Side-chain replacements in an antibody against a DUF4160 protein

Our target is a DUF4160 domain-containing protein from Burkholderiaceae: MPTLLRILGYRVQIFTNDHSPPHVHVEKTSGPSCVFELNCPRGPLRLRTVKGRMSDRTIARLAELIEPEIERLCREWRTIHG

We start from this antibody Fv, numbered sequentially along each chain, with H: for heavy, L: for light and no prefix for the target: VH: QVQLQESGPGLVKPSETLSLTCTVSGFSVSSSWWHWVRQAPGKGLEWLGVITLDGNTQYNTPFTSRLTISVDTSKNQFSLKLSSVTAADTAVYYCARLKYLTLQHWGQGTLVTVSS VL: EIVLTQSPDFQSVTPKEKVTITCRASQSVGTSLHWYQQKPDQSPKLLIKHASTLQSGIPSRFSGSGSGTDFTLTINSLEAEDAATYYCQQFYSYPPTFGQGTKLEIK

Every structure and binding outcome here comes from prediction, and none has been measured.

Our first mutant is L:Y94V. As long as this replacement is included, the binder is predicted to underperform the starting design. The tyrosine lies against M1 and P2, at the very beginning of the target chain, and with valine the complex cannot be modelled reliably. A short, branched side chain probably lacks the ring's reach. We keep the tyrosine.

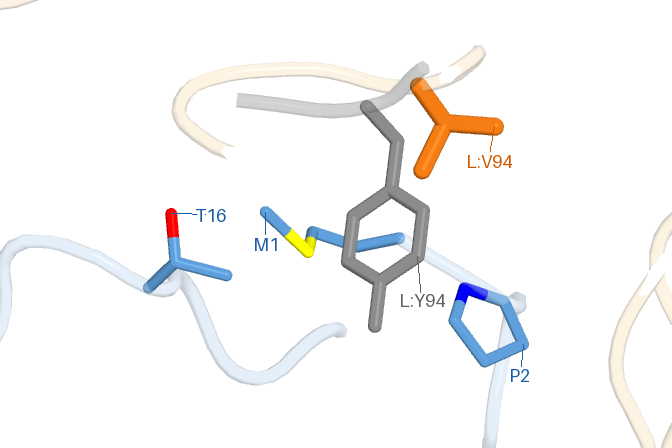
L:Y94V beside target M1, P2 and T16, with the old side chain gray, the new one orange and the target's residues blue. Only one of the repeated predictions is pictured each time, with dashes for its possible hydrogen bonds; the text counts only contacts that most of the models share.

Once H:D54S and L:S93N are in the sequence, affinity is expected to be lower. H:D54 forms a salt bridge with R72, while L:S93 only grazes M1 and T16. The mutant has no dependable placement on the target. Losing the charge pair is a plausible cause, but the two changes come together, and we keep neither.

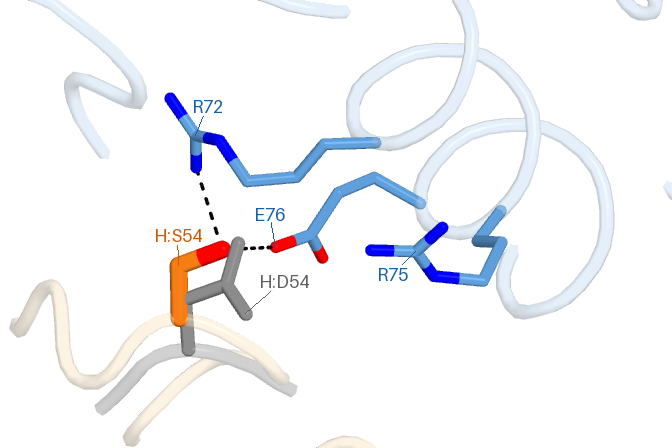
H:D54S with target R72, R75 and E76.

Next we have H:L101I with L:S32A, and the predicted effect is unfavorable for binding. H:L101 nestles against T16, I80 and H81 and shares a backbone hydrogen bond with I80, whereas L:S32 just brushes T16 and N17. No clear binding arrangement emerges afterward. Isoleucine branches closer to the backbone and may fit poorly, though the alanine could also contribute.

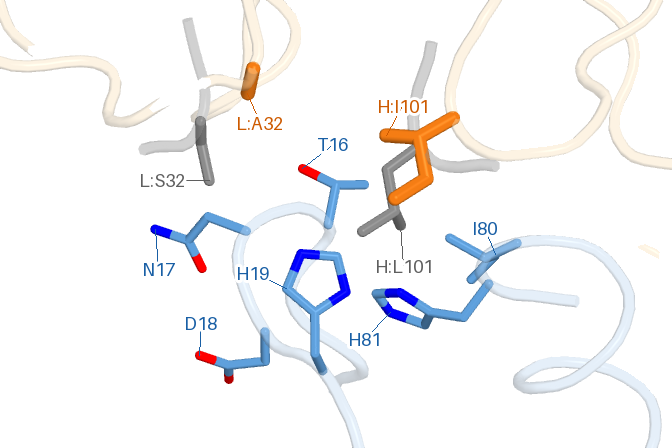
H:L101I and L:S32A with target T16, N17, D18, H19, I80 and H81.

If H:Q58D is tested, we predict it should come out far ahead of the starting design. Glutamine and aspartate both rest against M1 and P2 and hydrogen-bond to the M1 backbone. Elsewhere, L:Y92 gains a backbone hydrogen bond to T16. The local contacts alone don't explain so large a change, but M1 carries the chain's free amino group, and a negative side chain may be drawn to its positive charge. This becomes the best design so far.

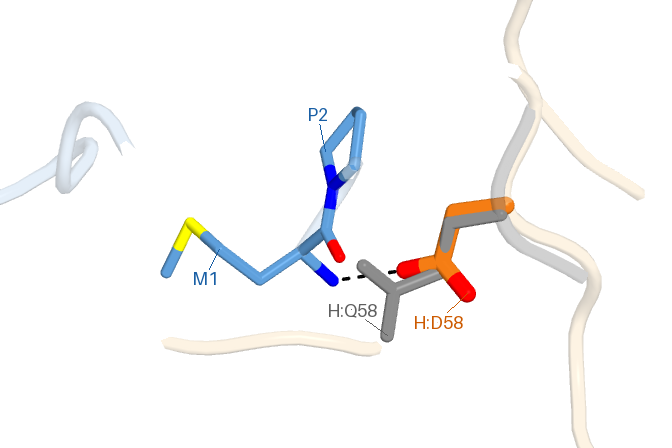
H:Q58D with target M1 and P2.

At the same position, H:D58I, compared with the best design so far, is predicted to reduce affinity sharply. Isoleucine has neither the charge nor a side chain able to hydrogen-bond to M1, and the antibody's placement becomes uncertain. Hydrophobic contact with M1 and P2 seems a poor substitute, so the aspartate stays.

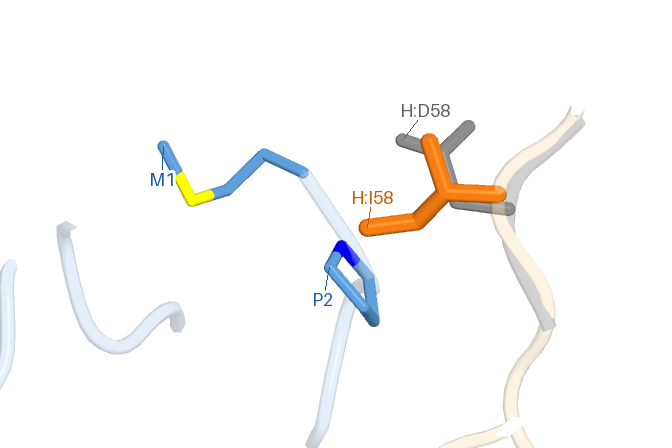
H:D58I laid onto the earlier design's pose, with target M1 and P2.

Now to the light chain. As long as L:F91L is included, the binder is expected to track the best design so far closely. Leucine keeps the backbone hydrogen bond to T16 but gives up the ring's packing there. H:N56 picks up contact with L4, while H:L53 loses T79 and L:Y92 loses its bond to T16. The ring appears dispensable, but with no advantage to leucine we retain phenylalanine.

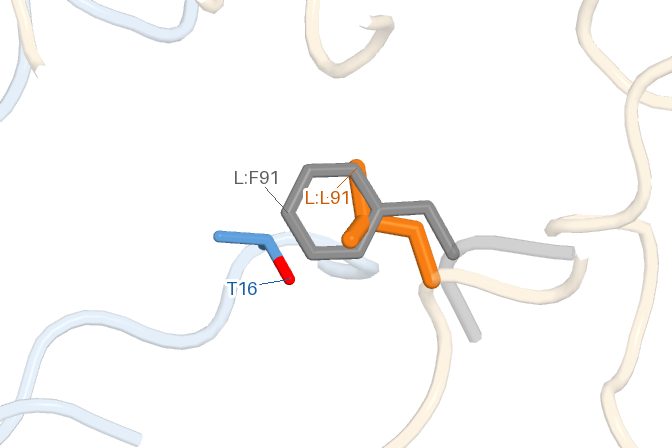
L:F91L with target T16.

Once H:L98E is in the sequence, computed affinity is much lower. The leucine sits against I80, a hydrophobic side chain on a target helix, and the glutamate mutant yields no trustworthy complex. Burying a charge there would mean stripping away its water with little in return, which is the likely trouble.

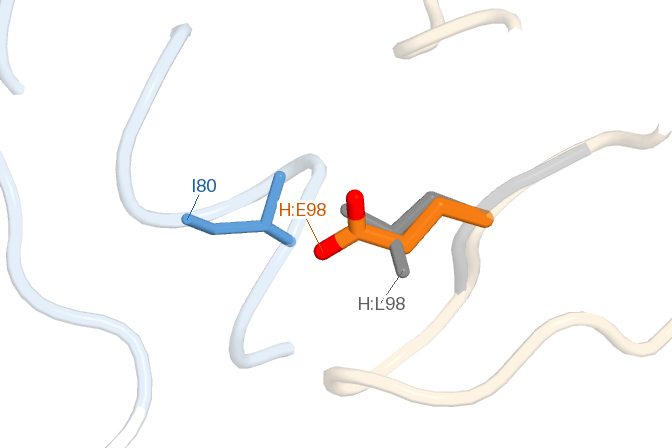
H:L98E laid onto the earlier design's pose, with target I80.

For H:D58N together with L:S93Q, the predicted effect is strongly unfavorable. Beforehand, H:D58 bonds to the M1 backbone and L:S93 hardly reaches T16; afterward, we cannot say where the antibody sits. Asparagine has nearly the shape of aspartate without its charge, so this fits our electrostatic reading, although the second replacement prevents a clean test.

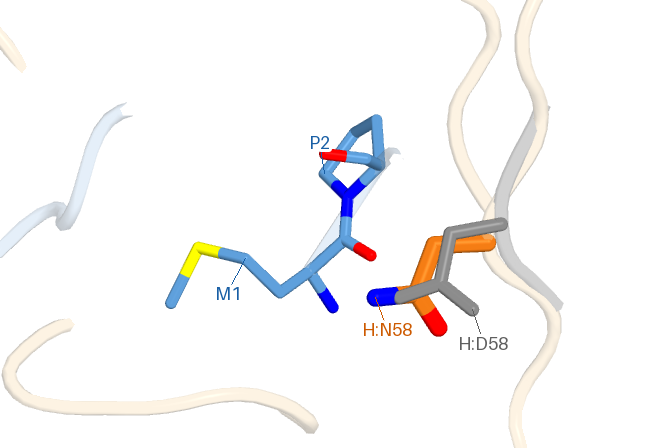
H:D58N laid onto the earlier design's pose, with target M1 and P2.

If H:T52S is tested, it is expected to come out behind the best design so far. Threonine fits against P2 and L4, while serine makes only glancing contact with L4 and E76. The two differ by a methyl group, which apparently fills useful space against those nonpolar target residues. We stay with threonine.

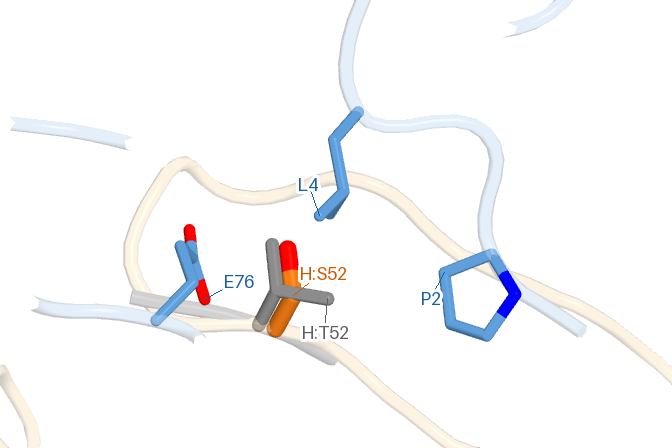
H:T52S with target P2, L4 and E76.

Further along that loop, H:N56V is predicted to reduce affinity compared with the best design so far. Asparagine leans on T3, and valine meets P2 instead. Meanwhile H:V50 loses its own contact with P2, and the backbone bond from L:Y92 to T16 disappears. The valine may be making its contact at the expense of the surrounding fit.

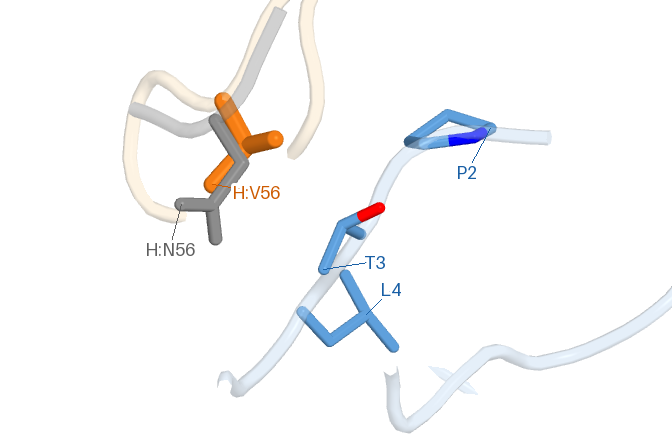
H:N56V with target P2, T3 and L4.

As long as L:Y92K is included, predicted binding stays about level with the best design so far. Lysine lies against N17 as the tyrosine does, although the backbone hydrogen bond to T16 goes. That suggests some freedom in this side chain, and that the bond is not decisive. The tyrosine remains.

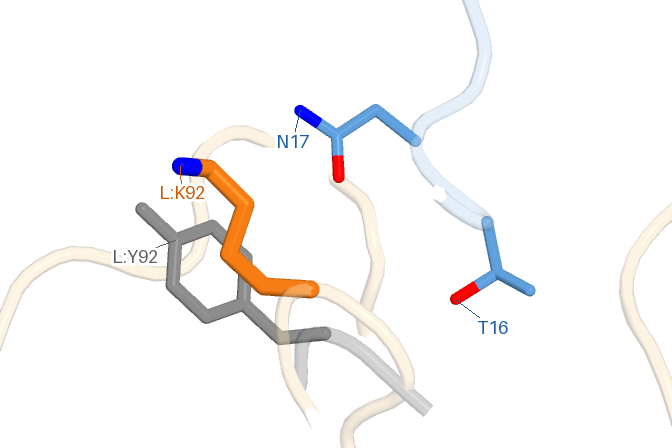
L:Y92K with target T16 and N17.

Once H:S31G and L:S93N are in the sequence, affinity is predicted to be higher. Both sit at the fringe: before and after, the heavy-chain residue skims T79 and the light-chain residue skims T16. These contacts don't explain the gain. Glycine might let its loop relax, but we cannot credit either replacement alone. We carry both forward, alongside H:Q58D.

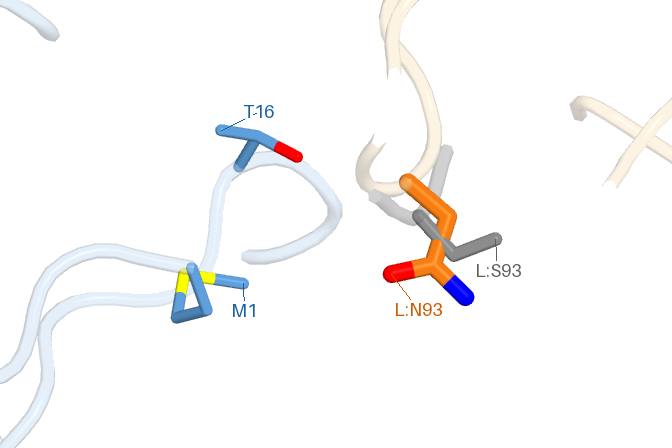
L:S93N with target M1 and T16.

Our next mutant combines H:N56M and H:T57I, and the computed effect is unfavorable for binding. The asparagine's packing against T3 gives way to methionine's faint contact with T3 and L4. H:T57 only grazes P2, and isoleucine finds no lasting partner. Adding hydrophobic groups seems to loosen this stretch, though either could be responsible, and we drop both.

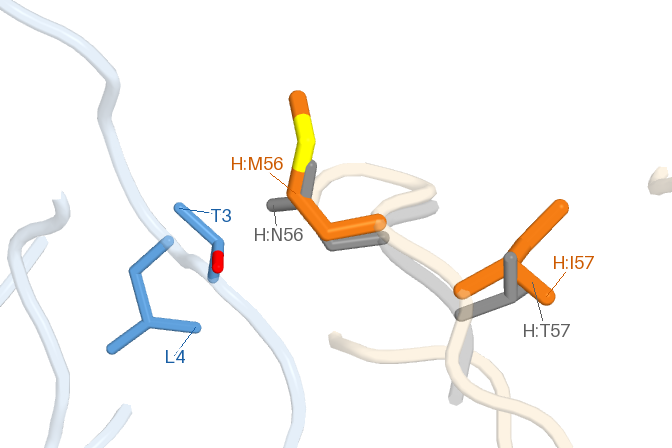
H:N56M and H:T57I with target T3 and L4.

If H:G31Y and H:D58L are tested together, the prediction puts them far behind the best design so far. The glycine is only marginally in touch with T79, while the aspartate bonds to M1, and the mutant gives no reliable bound structure. Removing that aspartate is the natural suspect, given H:D58I, but a bulky tyrosine may add its own cost.

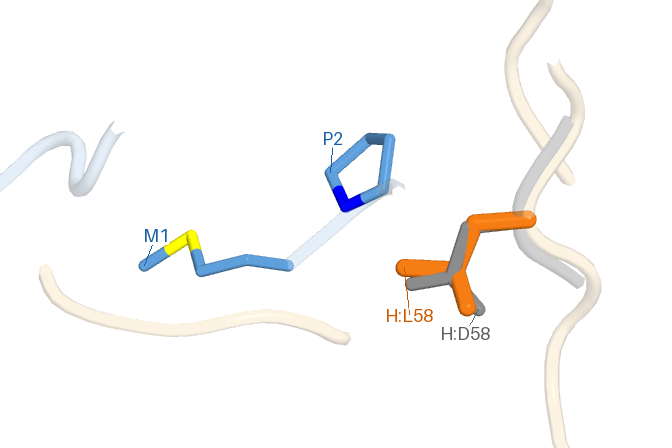
H:D58L with target M1 and P2.

H:W33I, compared with the best design so far, is predicted to reduce affinity greatly. The tryptophan spans P2, E76 and I80 and hydrogen-bonds to E76, linking the start of the target chain with the helix near its end. With isoleucine, the binding geometry is unresolved. Presumably it is too small to cover that surface, and it has no ring nitrogen to donate the bond.

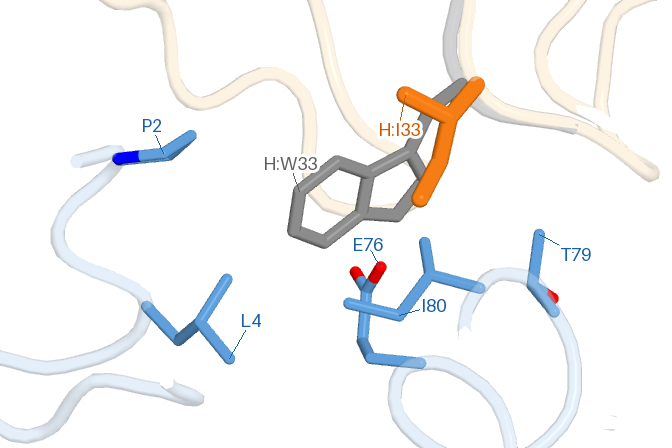
H:W33I laid onto the earlier design's pose, with target P2, L4, E76, T79 and I80.

For H:Y100N, the predicted effect is favorable for binding. In the best design so far, the tyrosine rests on G82, the last target residue. Asparagine instead makes a backbone-to-backbone hydrogen bond with I80, and H:W33 gains contact with L4. The starting design has both of these interactions with tyrosine present, so the smaller residue may simply help the loop settle back into them. We carry this replacement forward.

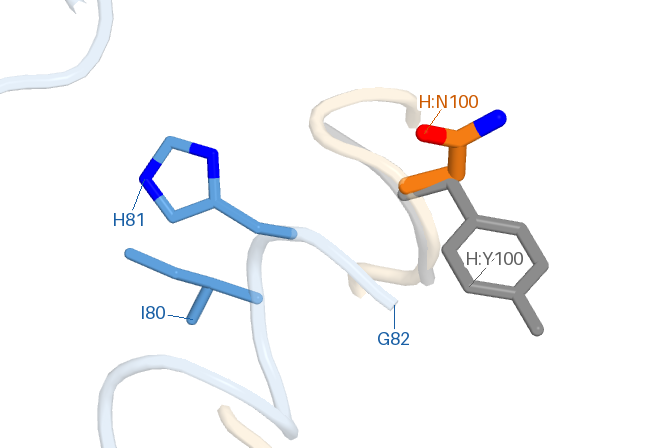
H:Y100N with target I80, H81 and G82.

Once H:W33R and H:L98Q are in the sequence, modelled affinity is far lower. Both original residues press against I80, and the tryptophan also covers P2, L4 and E76. No convincing complex emerges for the mutant. Arginine could in principle pair with E76, but two polar replacements probably sacrifice too much hydrophobic packing, in shares we cannot separate.

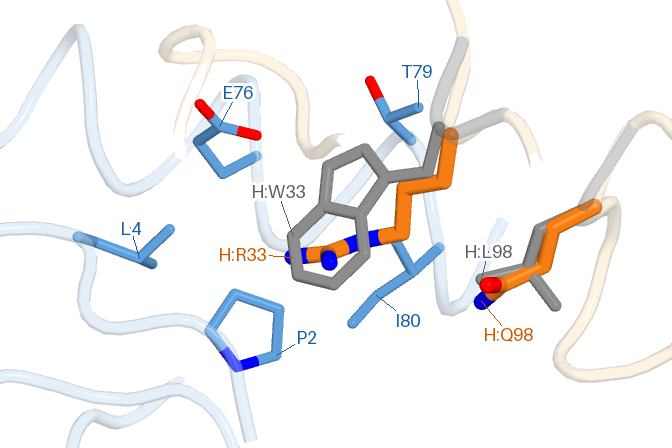
H:W33R and H:L98Q laid onto the earlier design's pose, with target P2, L4, E76, T79 and I80.

If H:D58L is tested with L:F91T, it is expected to fall far behind the best design so far. Leucine still touches M1 and P2 but loses the hydrogen bond, and threonine keeps only the backbone bond to T16. H:W33 trades its packing against L4 and E76 for M1, H:V50 leaves P2, and H:N56 gains a bond to the L4 backbone. Again, nonpolar contact seems unable to stand in for the aspartate, though the threonine may share the blame.

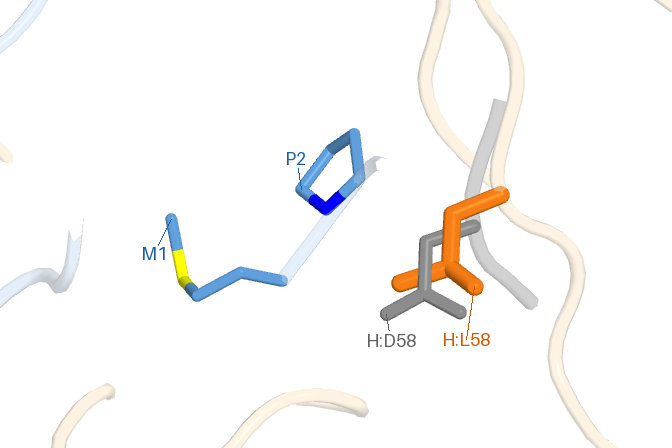
H:D58L with target M1 and P2.

The best design overall carries H:S31G, H:Q58D, H:Y100N and L:S93N. It is predicted to bind far better than the start, with a confidently modelled interface in which L:N93 hydrogen-bonds to N17.

Here is its sequence: VH: QVQLQESGPGLVKPSETLSLTCTVSGFSVSGSWWHWVRQAPGKGLEWLGVITLDGNTDYNTPFTSRLTISVDTSKNQFSLKLSSVTAADTAVYYCARLKNLTLQHWGQGTLVTVSS VL: EIVLTQSPDFQSVTPKEKVTITCRASQSVGTSLHWYQQKPDQSPKLLIKHASTLQSGIPSRFSGSGSGTDFTLTINSLEAEDAATYYCQQFYNYPPTFGQGTKLEIK

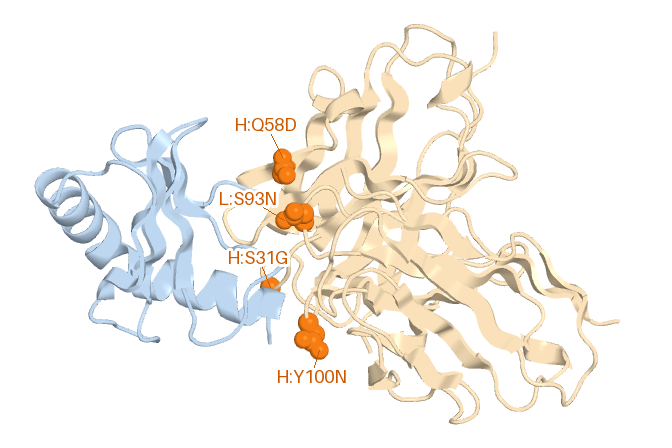
The whole final complex, with the target pale blue, the binder pale orange and the side chains that differ from the start as orange spheres.

So what does this target want from a binder? At the beginning of its chain, the predictions favor an aspartate at H:58 beside M1, probably for its charge, with the ring of L:Y94 and the methyl group of H:T52 packed around P2, and H:N56 against T3. Along the helix, they favor the broad, hydrogen-bonding ring of H:W33 and the hydrophobic H:L98 against I80. They also support keeping H:D54 opposite R72 and H:L101 beside I80, though that evidence comes from paired replacements.

Toward the edges, the predictions prefer asparagine to tyrosine at H:100, and favor H:G31 and L:N93 as a pair, while tolerating leucine at L:91 or lysine at L:92. They argue against removing the negative charge beside M1, putting charged or polar side chains in place of those that cover I80, and trimming the side chains that reach P2 and L4.